Client: The target is a DUF4287 domain-containing protein from Alphaproteobacteria. Where does my 63-residue minibinder sit on it?

Target sequence: MFAPPCDRIGNYAENRFDHGMTDAPIKGPASYFPSIEKKYGRPIADWQGIVRAHYPAKHMELVAILKSEHGLGHGHANAIVAHALAEDKV

Starting binder: SPRLRRIAERIRDRLNALGLDPDEFYREFWNRIMRLGLIDEYEDEIEVIFDRLAEERRRRNAQ

Modelled complex:
Amino acid sequence: MFAPPCDRIGNYAENRFDHGMTDAPIKGPASYFPSIEKKYGRPIADWQGIVRAHYPAKHMELVAILKSEHGLGHGHANAIVAHALAEDKV
Amino acid sequence: SPRLRRIAERIRDRLNALGLDPDEFYREFWNRIMRLGLIDEYEDEIEVIFDRLAEERRRRNAQ
Repeated sequence: MFAPPCDRIGNYAENRFDHGMTDAPIKGPASYFPSIEKKYGRPIADWQGIVRAHYPAKHMELVAILKSEHGLGHGHANAIVAHALAEDKV
Repeated sequence: SPRLRRIAERIRDRLNALGLDPDEFYREFWNRIMRLGLIDEYEDEIEVIFDRLAEERRRRNAQ
């Protein structure tokens, strides 16, 4: 009786032979927070509080609230909302 | 930007193959854009491209 070698399939062609040009760190939502604080002049905790005050609104509506009521850019609002939802396991 | 448009369309095609509902599609699309580091560089252009892609999905589902 043999264990199947199912963990050996993935080394054939996909992520191993990059020249290293695409191995830059993956950016999470928090990586944008310094530029968000700089652009809008408020700590991230303020934005997080606004997002949480509108629960149980869904991701798209939370983004729309930050954009329409507070003038955030779409990508920045997404980063704030994505982070808050992940922290709160929503 | 032709580069950004190609990236966004590739993401759209990959996500469309997964059969996500609209909220899942929205979250996954923006997660991938964020992971690539594109938010600060292309902020307004990405929103326009995404709105068009989301509108196309809604038209398909409504008819």

Consultant: On a largely helical surface that includes target Y32, K39, M60 and G73 to A79. The binder meets it with helix 2, helix 3 and the loop between them. All structures and binding effects here are computed predictions, not laboratory measurements. Each round is compared with the parent, meaning the best design so far.

Client: What does M34W do in the binder?

Consultant: It is predicted to be deleterious. M34, in helix 2, nestles against target P29, Y32 and A79, and its backbone hydrogen-bonds to Y32. The variant cannot be placed reliably, perhaps because a rigid indole fits poorly where flexible methionine lies.

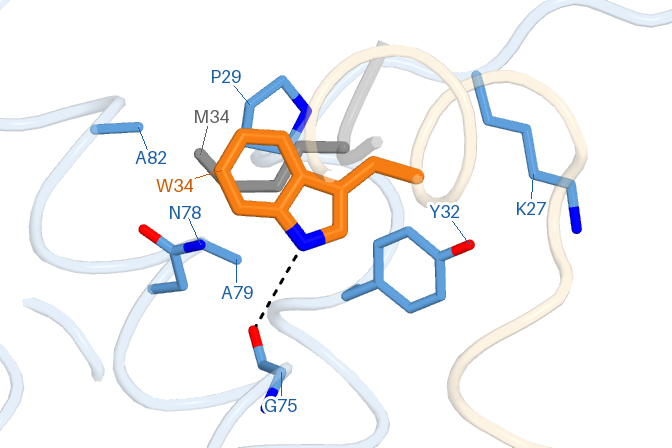
M34W near target P29, Y32 and A79, with the old side chain gray, the new one orange and target residues blue. Each close-up shows one of several predicted models, with close polar atoms joined by dashes; the description keeps to bonds found in a majority of the models.

Client: And D23A with D40N?

Consultant: Predicted affinity decreases sharply, and the binding geometry becomes uncertain. Binder D23 only grazes target M60, whereas loop residue D40 leans on target Y32 and hydrogen-bonds to S35 and H76. Those bonds may prefer a charged acceptor, but neither substitution is isolated.

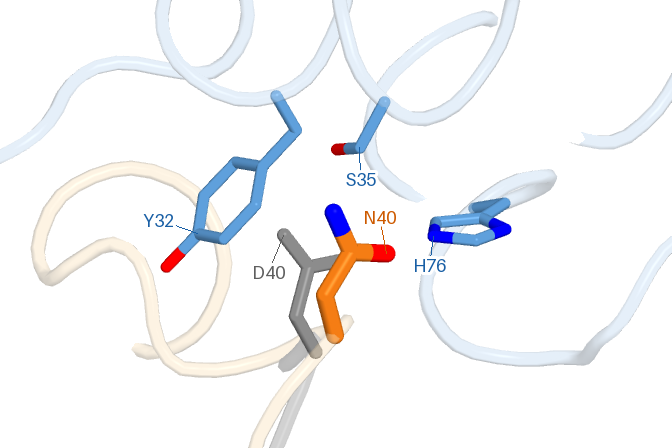
D40N beside target Y32, S35 and H76, overlaid on the parent's pose.

Client: What about I39S?

Consultant: It comes out far behind in the prediction. This loop isoleucine rests against target Y32 and G75. Small, polar serine probably cannot cover that surface, and no dependable pose emerges.

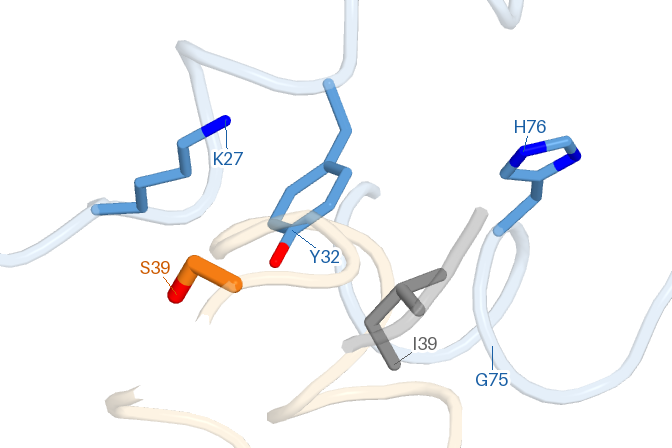
I39S on the parent's pose, near target Y32, G75 and H76.

Client: How do Y26S and I39F fare together?

Consultant: They are predicted to be severely damaging, leaving the complex unresolved. Binder Y26, in helix 2, contacts target M60 and hydrogen-bonds to H74. Serine shortens that reach, while phenylalanine may crowd the space beside target Y32. Either could be responsible.

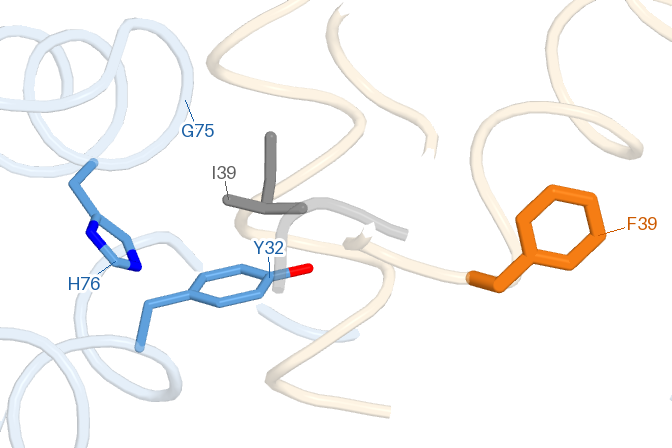
I39F with target Y32, G75 and H76, in the parent's pose.

Client: What happens with L38Y?

Consultant: Predicted affinity decreases. Binder L38, in the loop, just brushes target Y32, which explains little. Tyrosine might disturb the loop's shape, but there is no trustworthy pose to check.

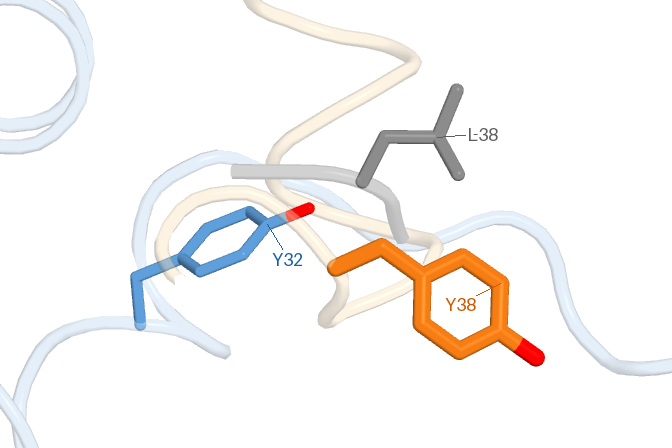
L38Y next to target Y32, superimposed on the parent's pose.

Client: And its neighbor, G37M?

Consultant: That is predicted to be strongly deleterious, with no clear docking arrangement. The backbone of binder G37 hydrogen-bonds to target Y32. Glycine allows turns that other residues resist, so methionine plausibly distorts the loop.

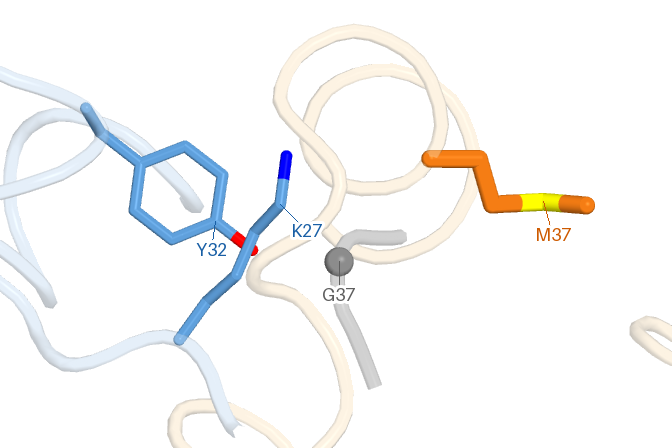
G37M laid onto the parent's pose, near target K27 and Y32.

Client: How does R27S compare?

Consultant: It is predicted to be neutral, so the parent stays. Binder R27, in helix 2, lies against target H59, while serine finds no lasting partner. The binder shifts, losing contacts with target H74 and A79 but adding others with G28 and K39, which may compensate.

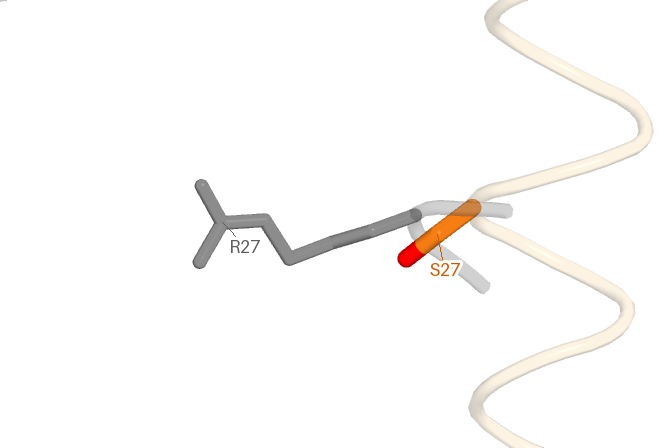
R27S, with the parent laid onto the new pose.

Client: What about L38F plus E43I?

Consultant: The pair comes out far behind in the prediction and lacks a reliable pose. Binder E43, in helix 3, touches target G73 and forms a salt bridge with K39 that isoleucine cannot make. That is a plausible cost, though the ring at binder position 38 may also hurt.

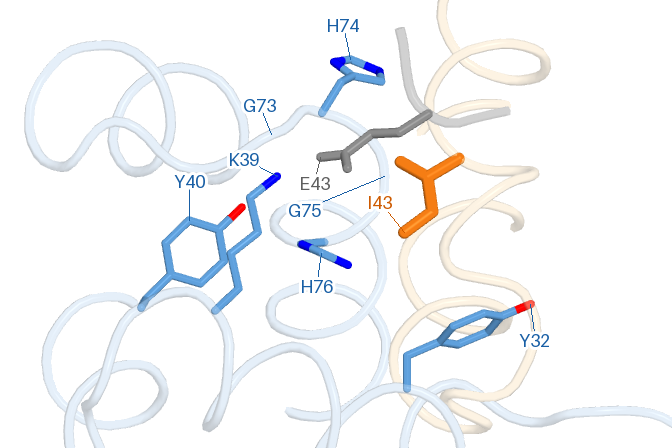
E43I near target K39, G73 and H74, on the parent's pose.

Client: And R35Q with I39Q?

Consultant: They are predicted to be damaging, and the placement is uncertain. Binder R35 ends helix 2 against target I26, with a backbone-to-backbone hydrogen bond to K27. Glutamine could keep that bond, so I suspect the loss of binder I39's nonpolar contact with target Y32, as with I39S.

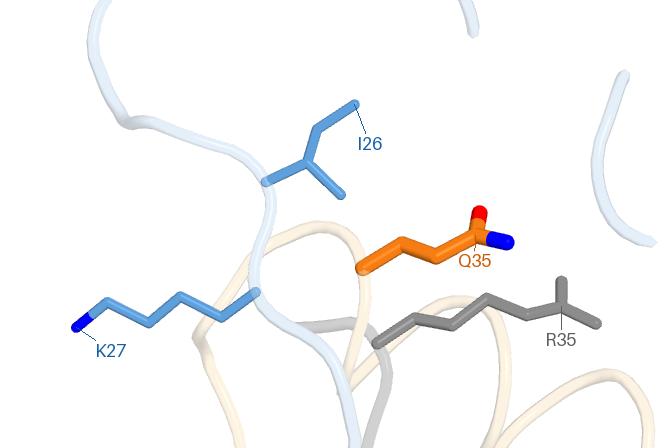
R35Q alongside target I26 and K27.

Client: What does P22D do?

Consultant: Predicted affinity increases greatly, and this becomes the parent. Binder P22, in helix 2, has no persistent contact, but aspartate reaches target M60. Binder D23 gains a hydrogen bond to that methionine's backbone, and binder L20 and E28 meet target I9. Replacing rigid proline may let the helix settle more favorably.

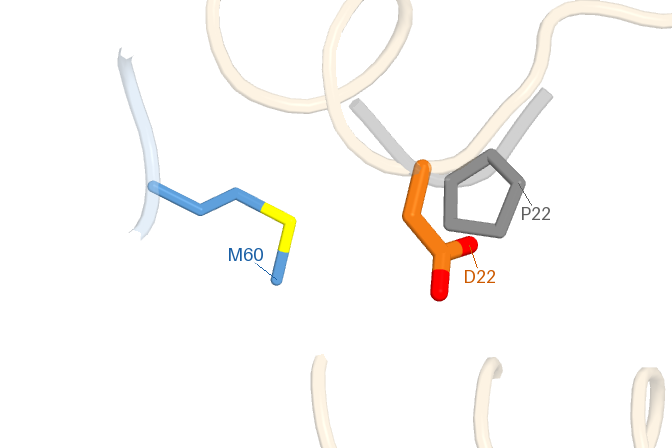
P22D beside target M60.

Client: How about R14E and F50Y?

Consultant: Together they are predicted to be highly deleterious. Binder position 14, in helix 1, has no stable partner either way. F50, in helix 3, touches target H74, but tyrosine does not. The pose moves, and although binder Y26 picks up target H74, contacts with target I9 and K39 are lost. Either the charge reversal or the added hydroxyl could be the cause.

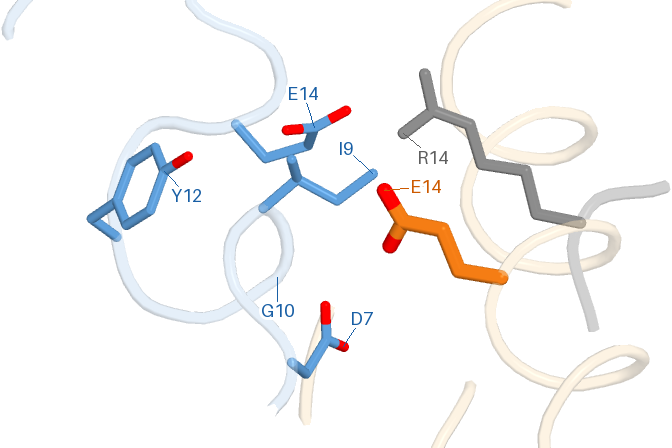
R14E near target D7, I9 and E14.

Client: And E24S with E47F?

Consultant: Predicted affinity decreases steeply, with no credible pose remaining. Binder E24, in helix 2, has no regular contact, while E47, in helix 3, forms a salt bridge with target K67. Putting a bulky ring in place of that charge seems the likelier problem.

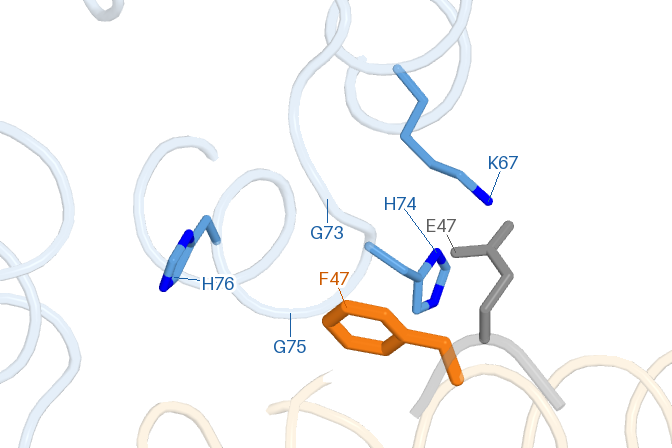
E47F overlaid on the parent's pose, near target K67, G73 and H74.

Client: What comes of L15F plus G19S?

Consultant: This variant comes out behind in the prediction. Neither position, in helix 1 and the following loop, holds the target before or after. The effect looks indirect: the binder shifts, gaining contacts with target H74 and G75 but losing those with I9 and the hydrogen bond to M60.

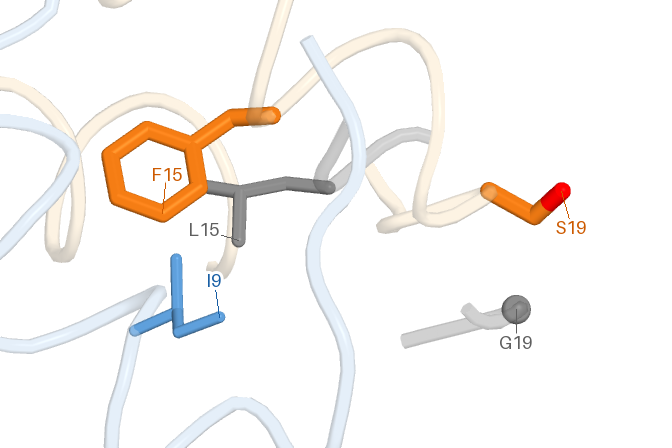
L15F and G19S with target I9.

Client: And E24N with L36A?

Consultant: They are predicted to be deleterious. Neither helix 2 position engages the target steadily, with old or new side chains. Yet the pose changes, bringing binder E47 against target H74 while giving up target I9 and the M60 hydrogen bond. Leucine might help support the binder's shape.

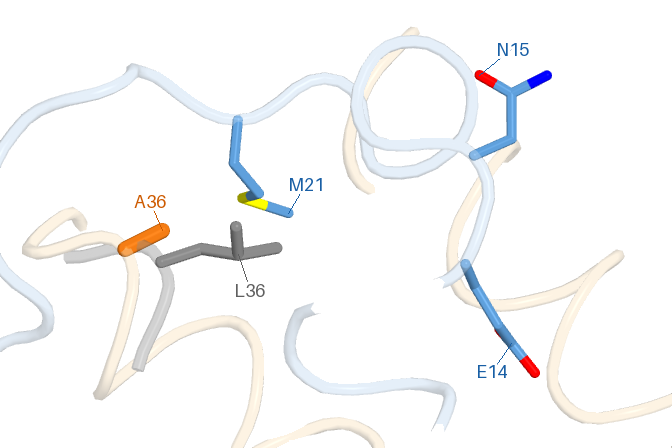
L36A near target E14, N15 and M21.

Client: What about G19Y and D40Q?

Consultant: That round is predicted to be very damaging. Binder position 19 remains without a partner. Q40 still touches target Y32 but lacks aspartate's hydrogen bonds to S35 and H76, and the binder moves. As in the D40N round, this suggests a need for a short carboxylate, without isolating it.

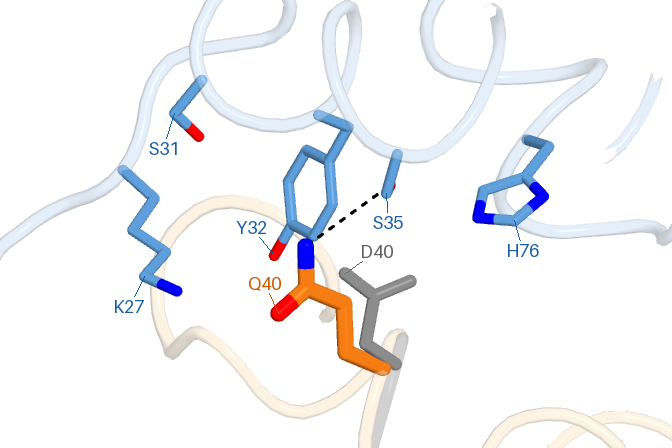
D40Q with target Y32, S35 and H76.

Client: How does L53F fare?

Consultant: It is predicted to be beneficial, and joins P22D in the parent. Neither side chain at this helix 3 position makes a sustained target contact, so the ring may act through the binder's internal packing. In the shifted pose, binder D23, W30 and M34 lie against target M60, G75 and G28 respectively, while the target I9 contacts and M60 hydrogen bond disappear. Those losses alone therefore seem not to explain earlier setbacks.

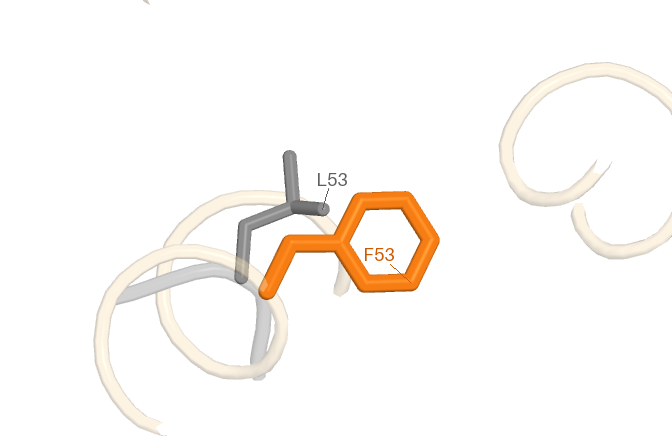
L53F, with the parent superimposed on the new pose.

Client: What does L36D do?

Consultant: Predicted affinity decreases markedly. Binder L36 skims target K27, whereas aspartate meets target T22. Binder D40 gains contact with target Y32, and binder M34 loses target G28. These exchanges hardly explain the drop. Aspartate may destabilize the end of helix 2.

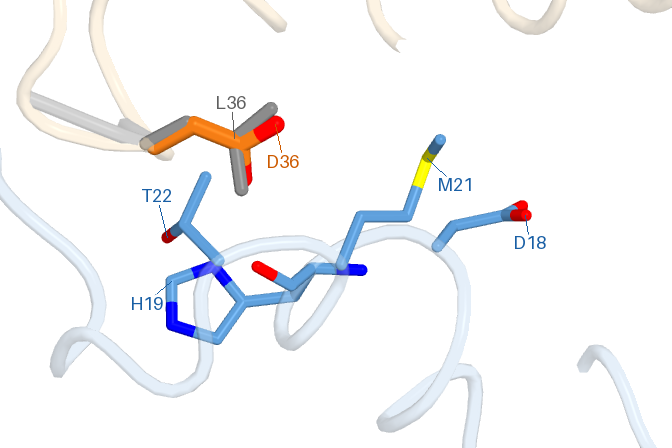
L36D near target D18, M21 and T22, with the parent laid onto the new pose.

Client: And Y26S with E47Q?

Consultant: The pair comes out ahead in the prediction and is carried forward. Binder Y26 contacts target M60, V63 and H74, and serine keeps only M60. Binder E47, in this parent, hydrogen-bonds to the backbone of target H74 and G75, while glutamine merely brushes K67 and H74. The binder repositions, its R6 forming a salt bridge with target E14, and its D40 and E43 meeting target Y32 and G73. Releasing some contacts may permit a better overall fit, though neither substitution can be credited alone. Y26S also appears in the earlier pairing with I39F, so its partner or background probably matters.

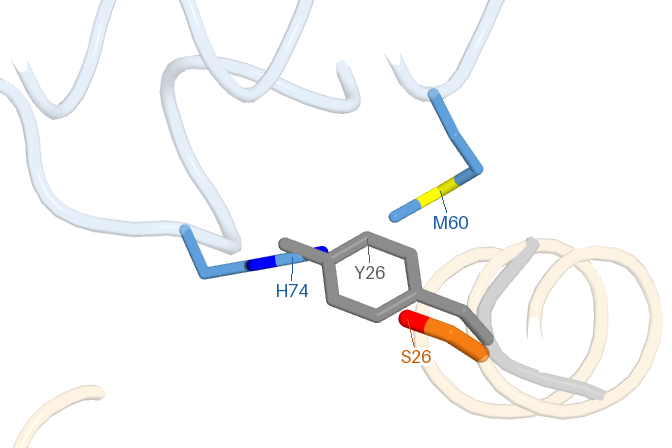
Y26S near target M60 and H74, with the parent overlaid on the new pose.

Client: Which design is best overall?

Consultant: The one carrying P22D, Y26S, E47Q and L53F. It comes out far ahead of the start in the prediction, with a confidently modelled interface.

Its sequence: SPRLRRIAERIRDRLNALGLDDDEFSREFWNRIMRLGLIDEYEDEIQVIFDRFAEERRRRNAQ

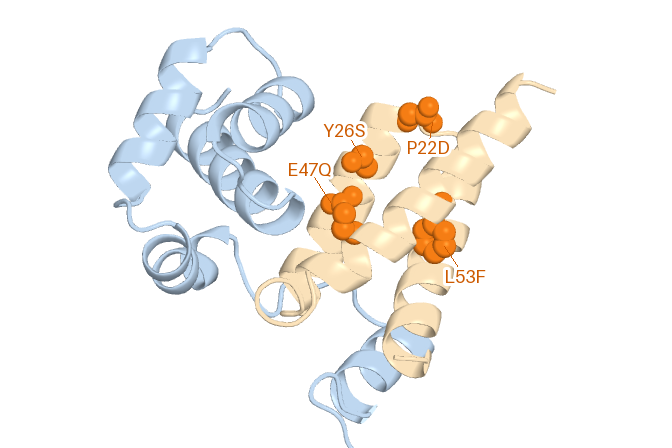
The whole final complex, with the target pale blue, the binder pale orange and side chains differing from the start as orange spheres.

Client: So what does this target want from a binder?

Consultant: The predictions favor a close fit around target Y32: flexible methionine at binder position 34, glycine at 37, leucine at 38 and nonpolar isoleucine at 39. Single substitutions support each. Paired ones suggest keeping binder D40 for target S35 and H76, and binder E43 for target K39.

In the final model, binder W30 also covers target H74, G75 and N78. Helix 1 offers arginines R3, R6 and R10 to the target's acidic E14 and D18, and nonpolar I11 to target F17, though no round probes these binder positions.

The predictions also favor aspartate over proline at binder position 22 and phenylalanine at 53, apparently for how they seat the binder, along with S26 and Q47 together. They argue against bulkier residues at 34, 37 and 38, polar ones at 39, aspartate at 36 and, less certainly, removing the carboxylates at 40 and 43.